The surface covered by this 63-residue minibinder was mostly helical, with a few short loops, and combined charged patches with a cluster of aromatic and aliphatic side chains. It belonged to the mycofactocin system transcriptional regulator from Actinomycetota.

Target sequence: MNGGRPPATSCGELERLGFDMFARQGFDHTTVDDIAAVAGIGRRTFFRYFASKNDLVWGDFGGHLARLERLLAVSDPALPPMDALRRAVIEFNRFDPAEVPWHRQRMKLILTVPTLQADATLRYAAWRRIVTGFVATRAGLPPSHMTPRLVGHAALGAALTAYECWLADADADLAALLDEAVRRLADGLTATP

Starting binder: MKEKVLDFIKRRLSRDLPDYEKQDEVREELRKAIEEASPEDAAAIHAAIKEAADQGYLRPIPI

Every structure and every change in binding described here was predicted, and none was measured. The binder met the target through its second and third helices, the loop preceding them, and its C-terminal tail. Each design made substitutions in the template, meaning the best binder up to that point.

The first substitution, Pro18Tyr, replaced a binder loop residue that had no steady contact with the target. The binder was predicted to end up binding much like the template, which was kept. Tyr18 lay against the target's Cys11, Glu15 and Phe50 and hydrogen-bonded to Glu15, so why nothing was gained is unclear.

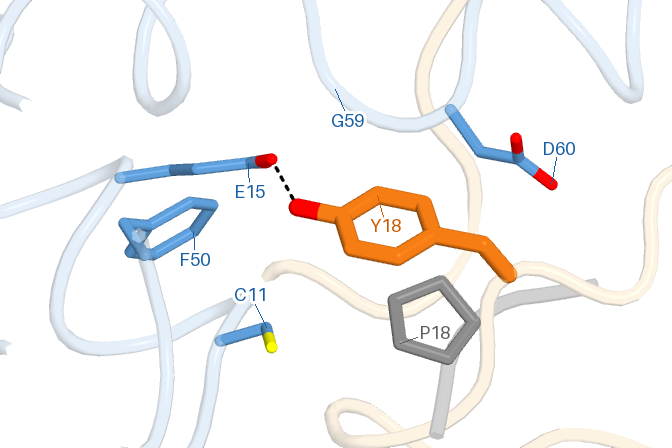
Pro18Tyr near the target's Cys11, Glu15 and Phe50, with the old side chain gray, the new one orange and target residues blue. Each close-up shows one of several predicted models, with close polar atoms joined by dashes; some don't hold up in repeat predictions, and the text doesn't count them.

In Arg15Ile+Arg27Gly, the loop arginine had touched the target's Ser10 and made backbone hydrogen bonds with Cys11 and Gly12, while the helix 2 arginine had met Phe95 and formed a salt bridge with Glu99. Predicted binding was severely impaired. No reliable pose emerged. Glycine cannot form that bridge and tends to loosen helices, though either substitution could have been responsible.

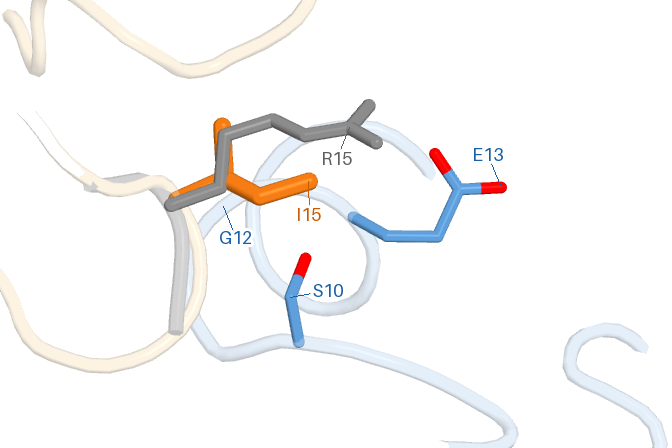
Arg15Ile, laid onto the template's pose, beside the target's Ser10, Gly12 and Glu13.

Glu21Asp+Asp24Asn altered two helix 2 acids, paired with the target's Arg70 and Arg67 respectively. With these substitutions, the binder was expected to bind about equally well, and the template stood. Asp21 kept its salt bridge, while neutral Asn24 simply rested against Arg67, suggesting that a charge at position 24 was dispensable.

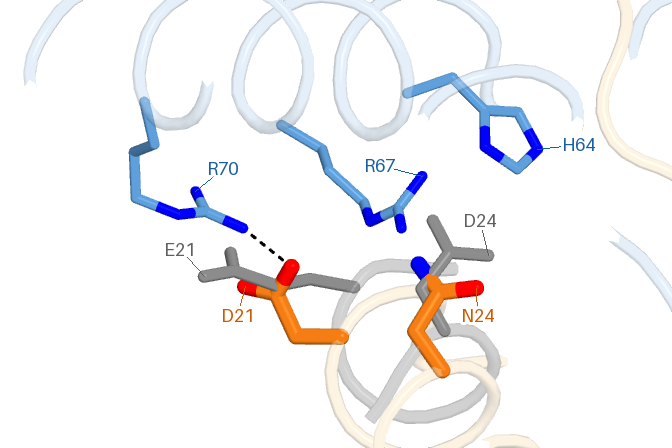
Glu21Asp+Asp24Asn facing the target's His64, Arg67 and Arg70.

Arg59Glu+Pro60Asp changed the tail, where the arginine had paired with the target's Glu15 and the proline had touched Phe95 and His103, its backbone bonding to Arg106. The computed outcome was a steep decline, with no dependable pose. Two new acids may have been repelled by the target's Glu15 and Glu99, and the proline's rigidity was also gone.

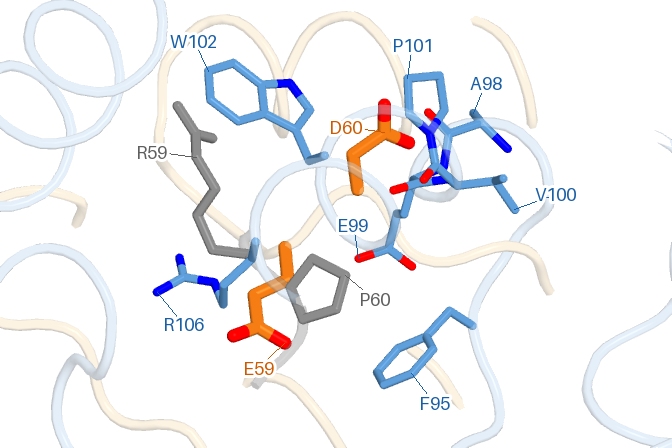
Arg59Glu+Pro60Asp, laid onto the template's pose, near the target's Phe95, Glu99, Trp102 and Arg106.

Asp24Gln+Pro62Ala replaced the acid paired with the target's Arg67 and a tail proline nestled among Trp58, Phe61, Arg106, Met107 and Ile110. Predicted affinity rose, and this design became the template. Gln24 leaned on Arg67, Ala62 moved to the target's Phe92, Asn93 and Phe95, and the binder's Ile61 gained contact with Trp58 and a backbone hydrogen bond to His64. A more flexible tail may have settled better, although neither substitution was tested alone.

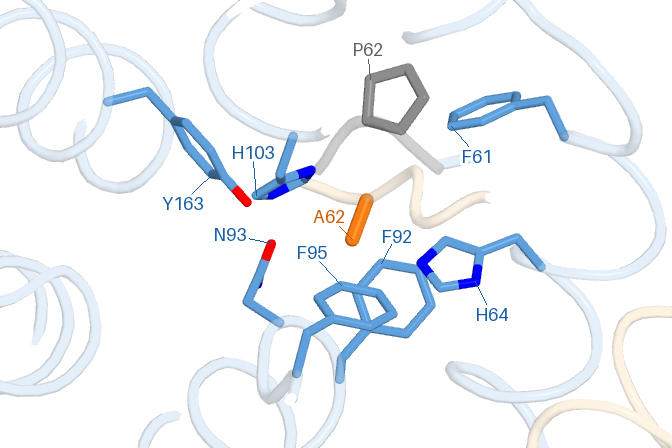
Pro62Ala among the target's Phe61, His64, Phe92, Asn93 and Phe95.

Ser14Asn+Pro18Tyr involved a loop serine with no steady contact and a proline that now touched the target's Cys11. The predicted verdict was an improved binder, and both substitutions were carried forward. Asn14 made no lasting contact, while Tyr18 spread across the target's Cys11, Gly59 and Asp60. The broad ring may have helped, but since it had been neutral in the starting design, Asn14 or the altered template may also have mattered.

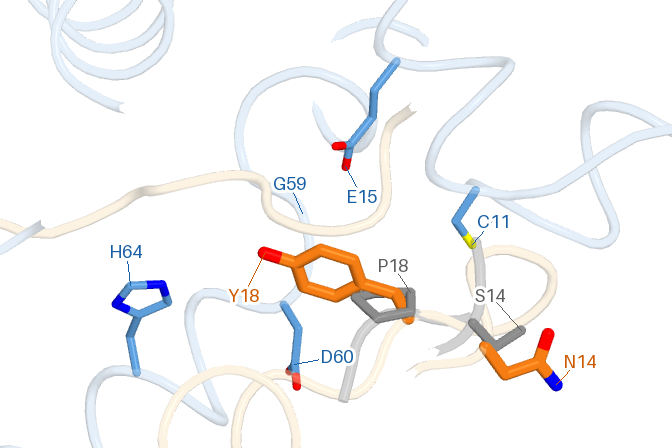
Ser14Asn+Pro18Tyr near the target's Cys11, Glu15, Gly59 and Asp60.

Arg59Phe+Ala62Pro exchanged the arginine bridging to the target's Glu15 and the alanine lying against Phe92, Asn93 and Phe95. The binder came out far weaker in the prediction and could not be placed with confidence. Phenylalanine offers a carboxylate no polar partner, and proline may have undone the tail's new arrangement.

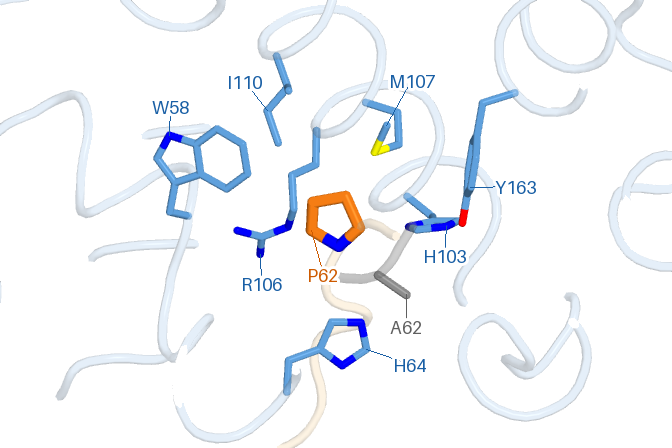
Ala62Pro near the target's Trp58, His64, Arg106, Met107 and Ile110.

In Ile34Val+Ile61Phe, the helix 2 isoleucine had only grazed the target's Asp96, whereas the tail isoleucine had sat against Trp58, Phe61, Arg106 and Ile110, its backbone bonded to His64. Modelled binding was heavily impaired. Val34 had no steady contact. The new ring kept the old partners and also pressed on His64 and Met107, but the binder's Ile63 lost the target's Phe61. Crowding is plausible, as is poorer packing within the binder around the valine.

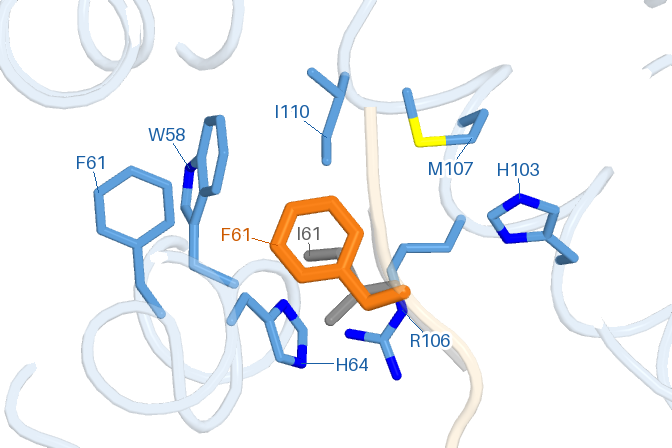
Ile61Phe among the target's Trp58, Phe61, His64, Arg106 and Met107.

Glu21Ser+Ala62Pro replaced the helix 2 partner of the target's Arg70 and the alanine beside Phe92, Asn93 and Phe95. This binder was expected to bind much worse. Ser21 scarcely reached Arg70, and Pro62 returned to the target's Trp58, Arg106 and Ile110, while the binder's Ile61 lost Trp58 and Arg106. The proline seemingly displaced its neighbor, though the missing salt bridge may have cost something too.

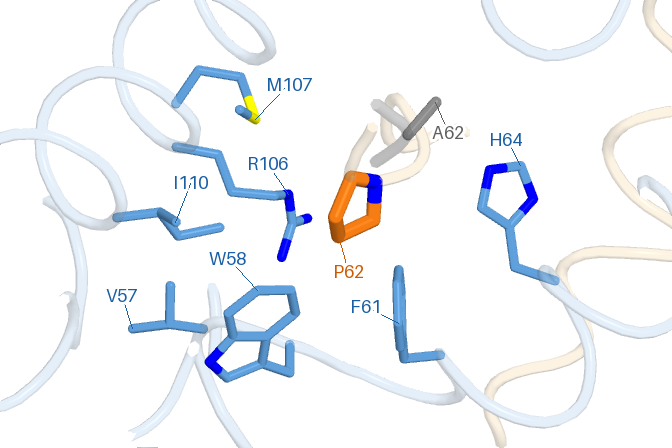
Ala62Pro against the target's Trp58, His64, Arg106 and Ile110.

His46Glu+Leu58Phe changed a helix 3 histidine hydrogen-bonded to the target's Asp96 and a tail leucine resting on Glu99. The result was a large drop in predicted binding, without a trustworthy pose. Glutamate would face a like charge at Asp96, a likely penalty that could not be separated from the effect of the bulkier phenylalanine.

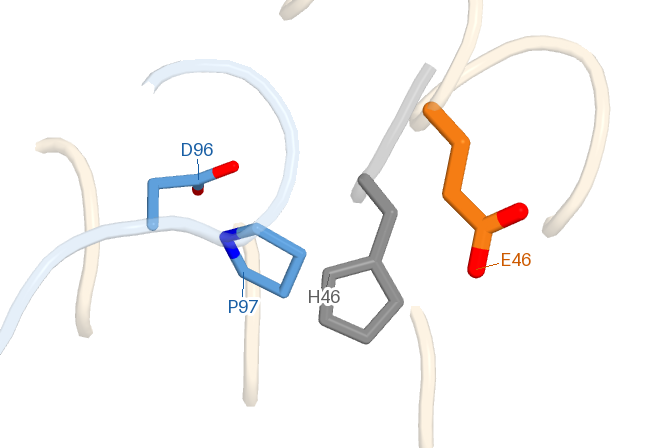
His46Glu beside the target's Asp96 and Pro97.

Tyr18Asn+Asp54Met replaced the ring covering the target's Cys11, Gly59 and Asp60, and a helix 3 acid hydrogen-bonded to Trp102. Predicted affinity sank far below the template's. Asn18 touched only Asp60, Met54 met Trp102 without the hydrogen bond, and the tail lost contacts with the target's Phe61 and Glu99. Both the reduced coverage and the missing bond could have contributed.

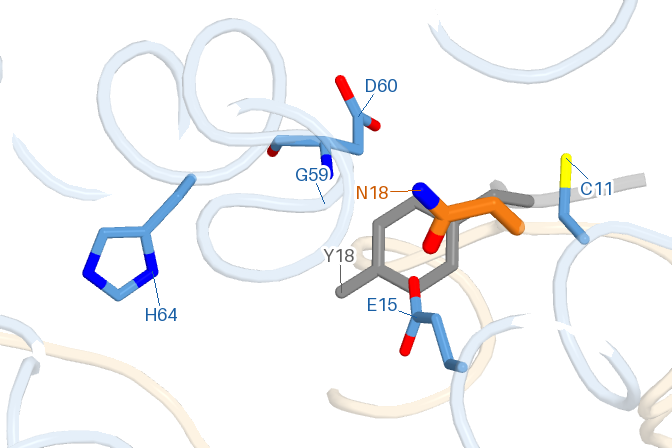
Tyr18Asn near the target's Cys11, Gly59 and Asp60.

Leu17Gln+Glu28Asp altered a loop leucine with no steady contact and a helix 2 glutamate that just brushed the target's Arg67. The computed verdict was an impaired binder. Gln17 found no steady partner, and Asp28 sat close to the target's Glu91, where repulsion may have counted against it.

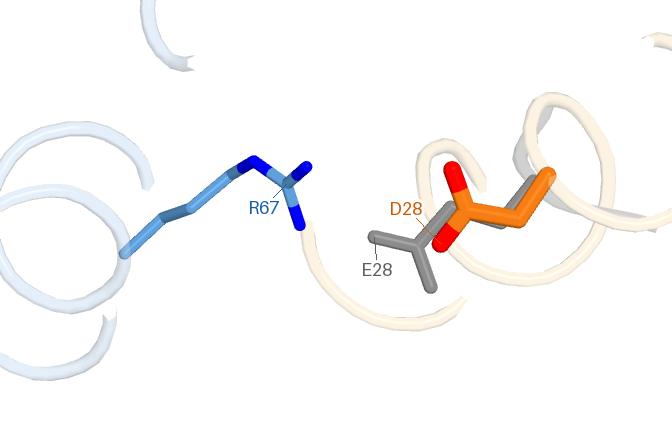
Glu28Asp near the target's Arg67.

In Ala53Glu+Arg59Leu, the helix 3 alanine had lightly touched the target's Glu99 and Trp102, and the arginine had paired with Glu15. The binder was predicted to end up much weaker, and no convincing pose was found. Glu53 may have brought unwelcome bulk and charge toward Glu99, while the leucine side chain could not hydrogen-bond to Glu15.

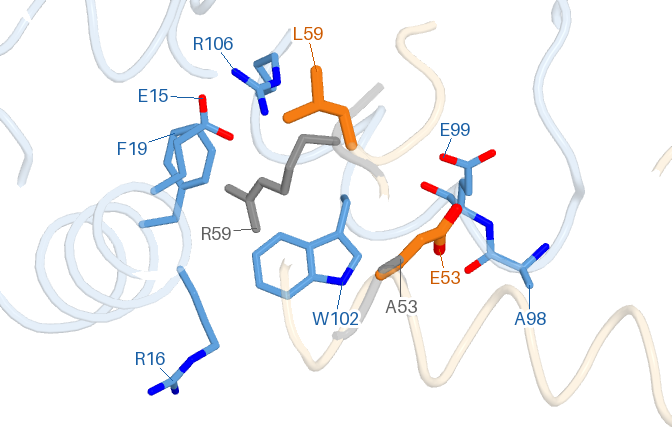
Ala53Glu+Arg59Leu, laid onto the template's pose, near the target's Glu15, Arg16, Glu99 and Trp102.

Ile61Ala shortened the tail side chain that lay against the target's Trp58, Phe61, Arg106 and Ile110. Predicted binding was impaired. Ala61 shifted to the target's His64 and Phe92, and farther away the hydrogen bonds from the binder's Arg15 to Cys11 and from its Asp54 to Trp102 disappeared. Despite some new contacts, the loss suggested that isoleucine filled this largely hydrophobic site and steadied the whole pose.

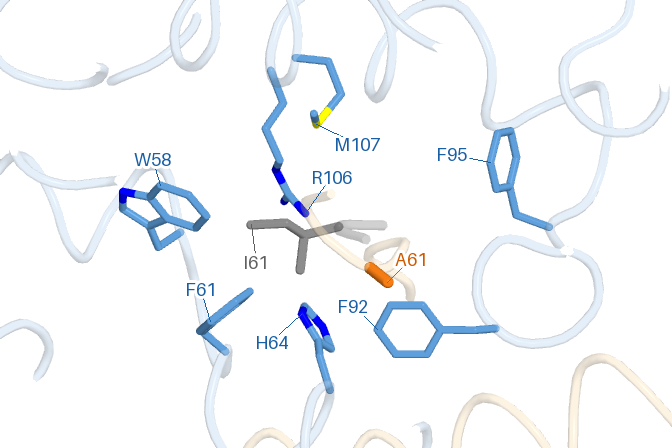
Ile61Ala among the target's Trp58, Phe61, His64, Phe92 and Arg106.

Arg59Ser replaced the tail arginine that formed a salt bridge with the target's Glu15. The binder was expected to bind better, and the substitution was kept. Ser59 hydrogen-bonded to both Glu15 and Arg106, and the backbones of the binder's Ala53 and Leu58 gained hydrogen bonds to the target's Arg16. A small hydroxyl apparently suited these mixed charges better than a long cation. The glutamate, phenylalanine and leucine tried here all lacked a side-chain hydrogen-bond donor, though each had come with a second substitution.

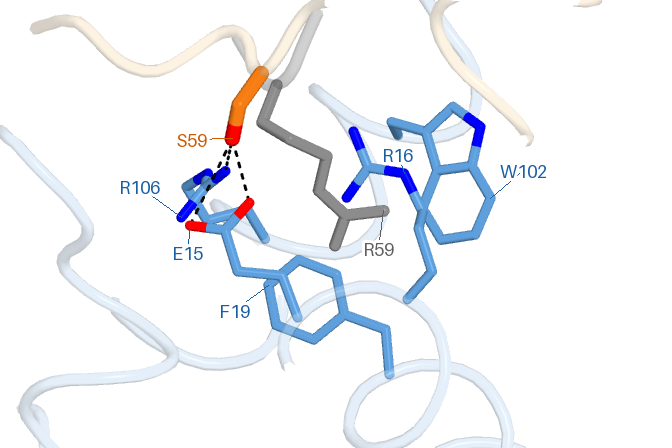
Arg59Ser among the target's Glu15, Arg16, Trp102 and Arg106.

That design, carrying Ser14Asn+Pro18Tyr+Asp24Gln+Arg59Ser+Pro62Ala, was the best overall. It had a confidently modelled interface and was predicted to bind far better than the starting binder.

Final binder: MKEKVLDFIKRRLNRDLYDYEKQQEVREELRKAIEEASPEDAAAIHAAIKEAADQGYLSPIAI

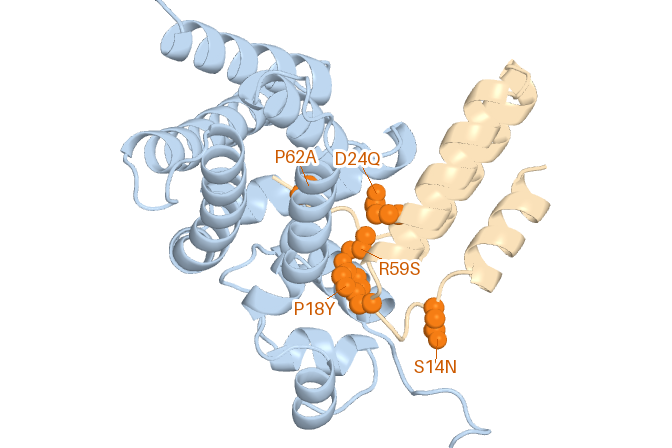
The final complex, with the target pale blue, the binder pale orange and the side chains that differ from the start as orange spheres.

The predictions favored a binder held by its tail: a small polar residue at 59 between the target's Glu15 and Arg106, a medium-sized hydrophobic one at 61 against Trp58 and Phe61, and, less certainly, alanine rather than proline at 62. The binder's Pro60 and Ile63 completed this grip, the latter reaching the target's Tyr124, Trp127 and Leu160.

Elsewhere, mostly on evidence from paired substitutions, the favored designs had an aromatic ring at 18, an acid at 21 for the target's Arg70, a neutral amide at 24 and arginine at 27 for Glu99. They also kept the binder's Arg15 backbone bonded to the target's Cys11 and Gly12, and hydrogen-bond partners at 46 and 54 for Asp96 and Trp102. The predictions argued against shrinking position 61 and, more tentatively, against enlarging it, placing hydrophobic residues at 59, or pointing acids toward the target's Glu15, Glu91, Asp96 and Glu99.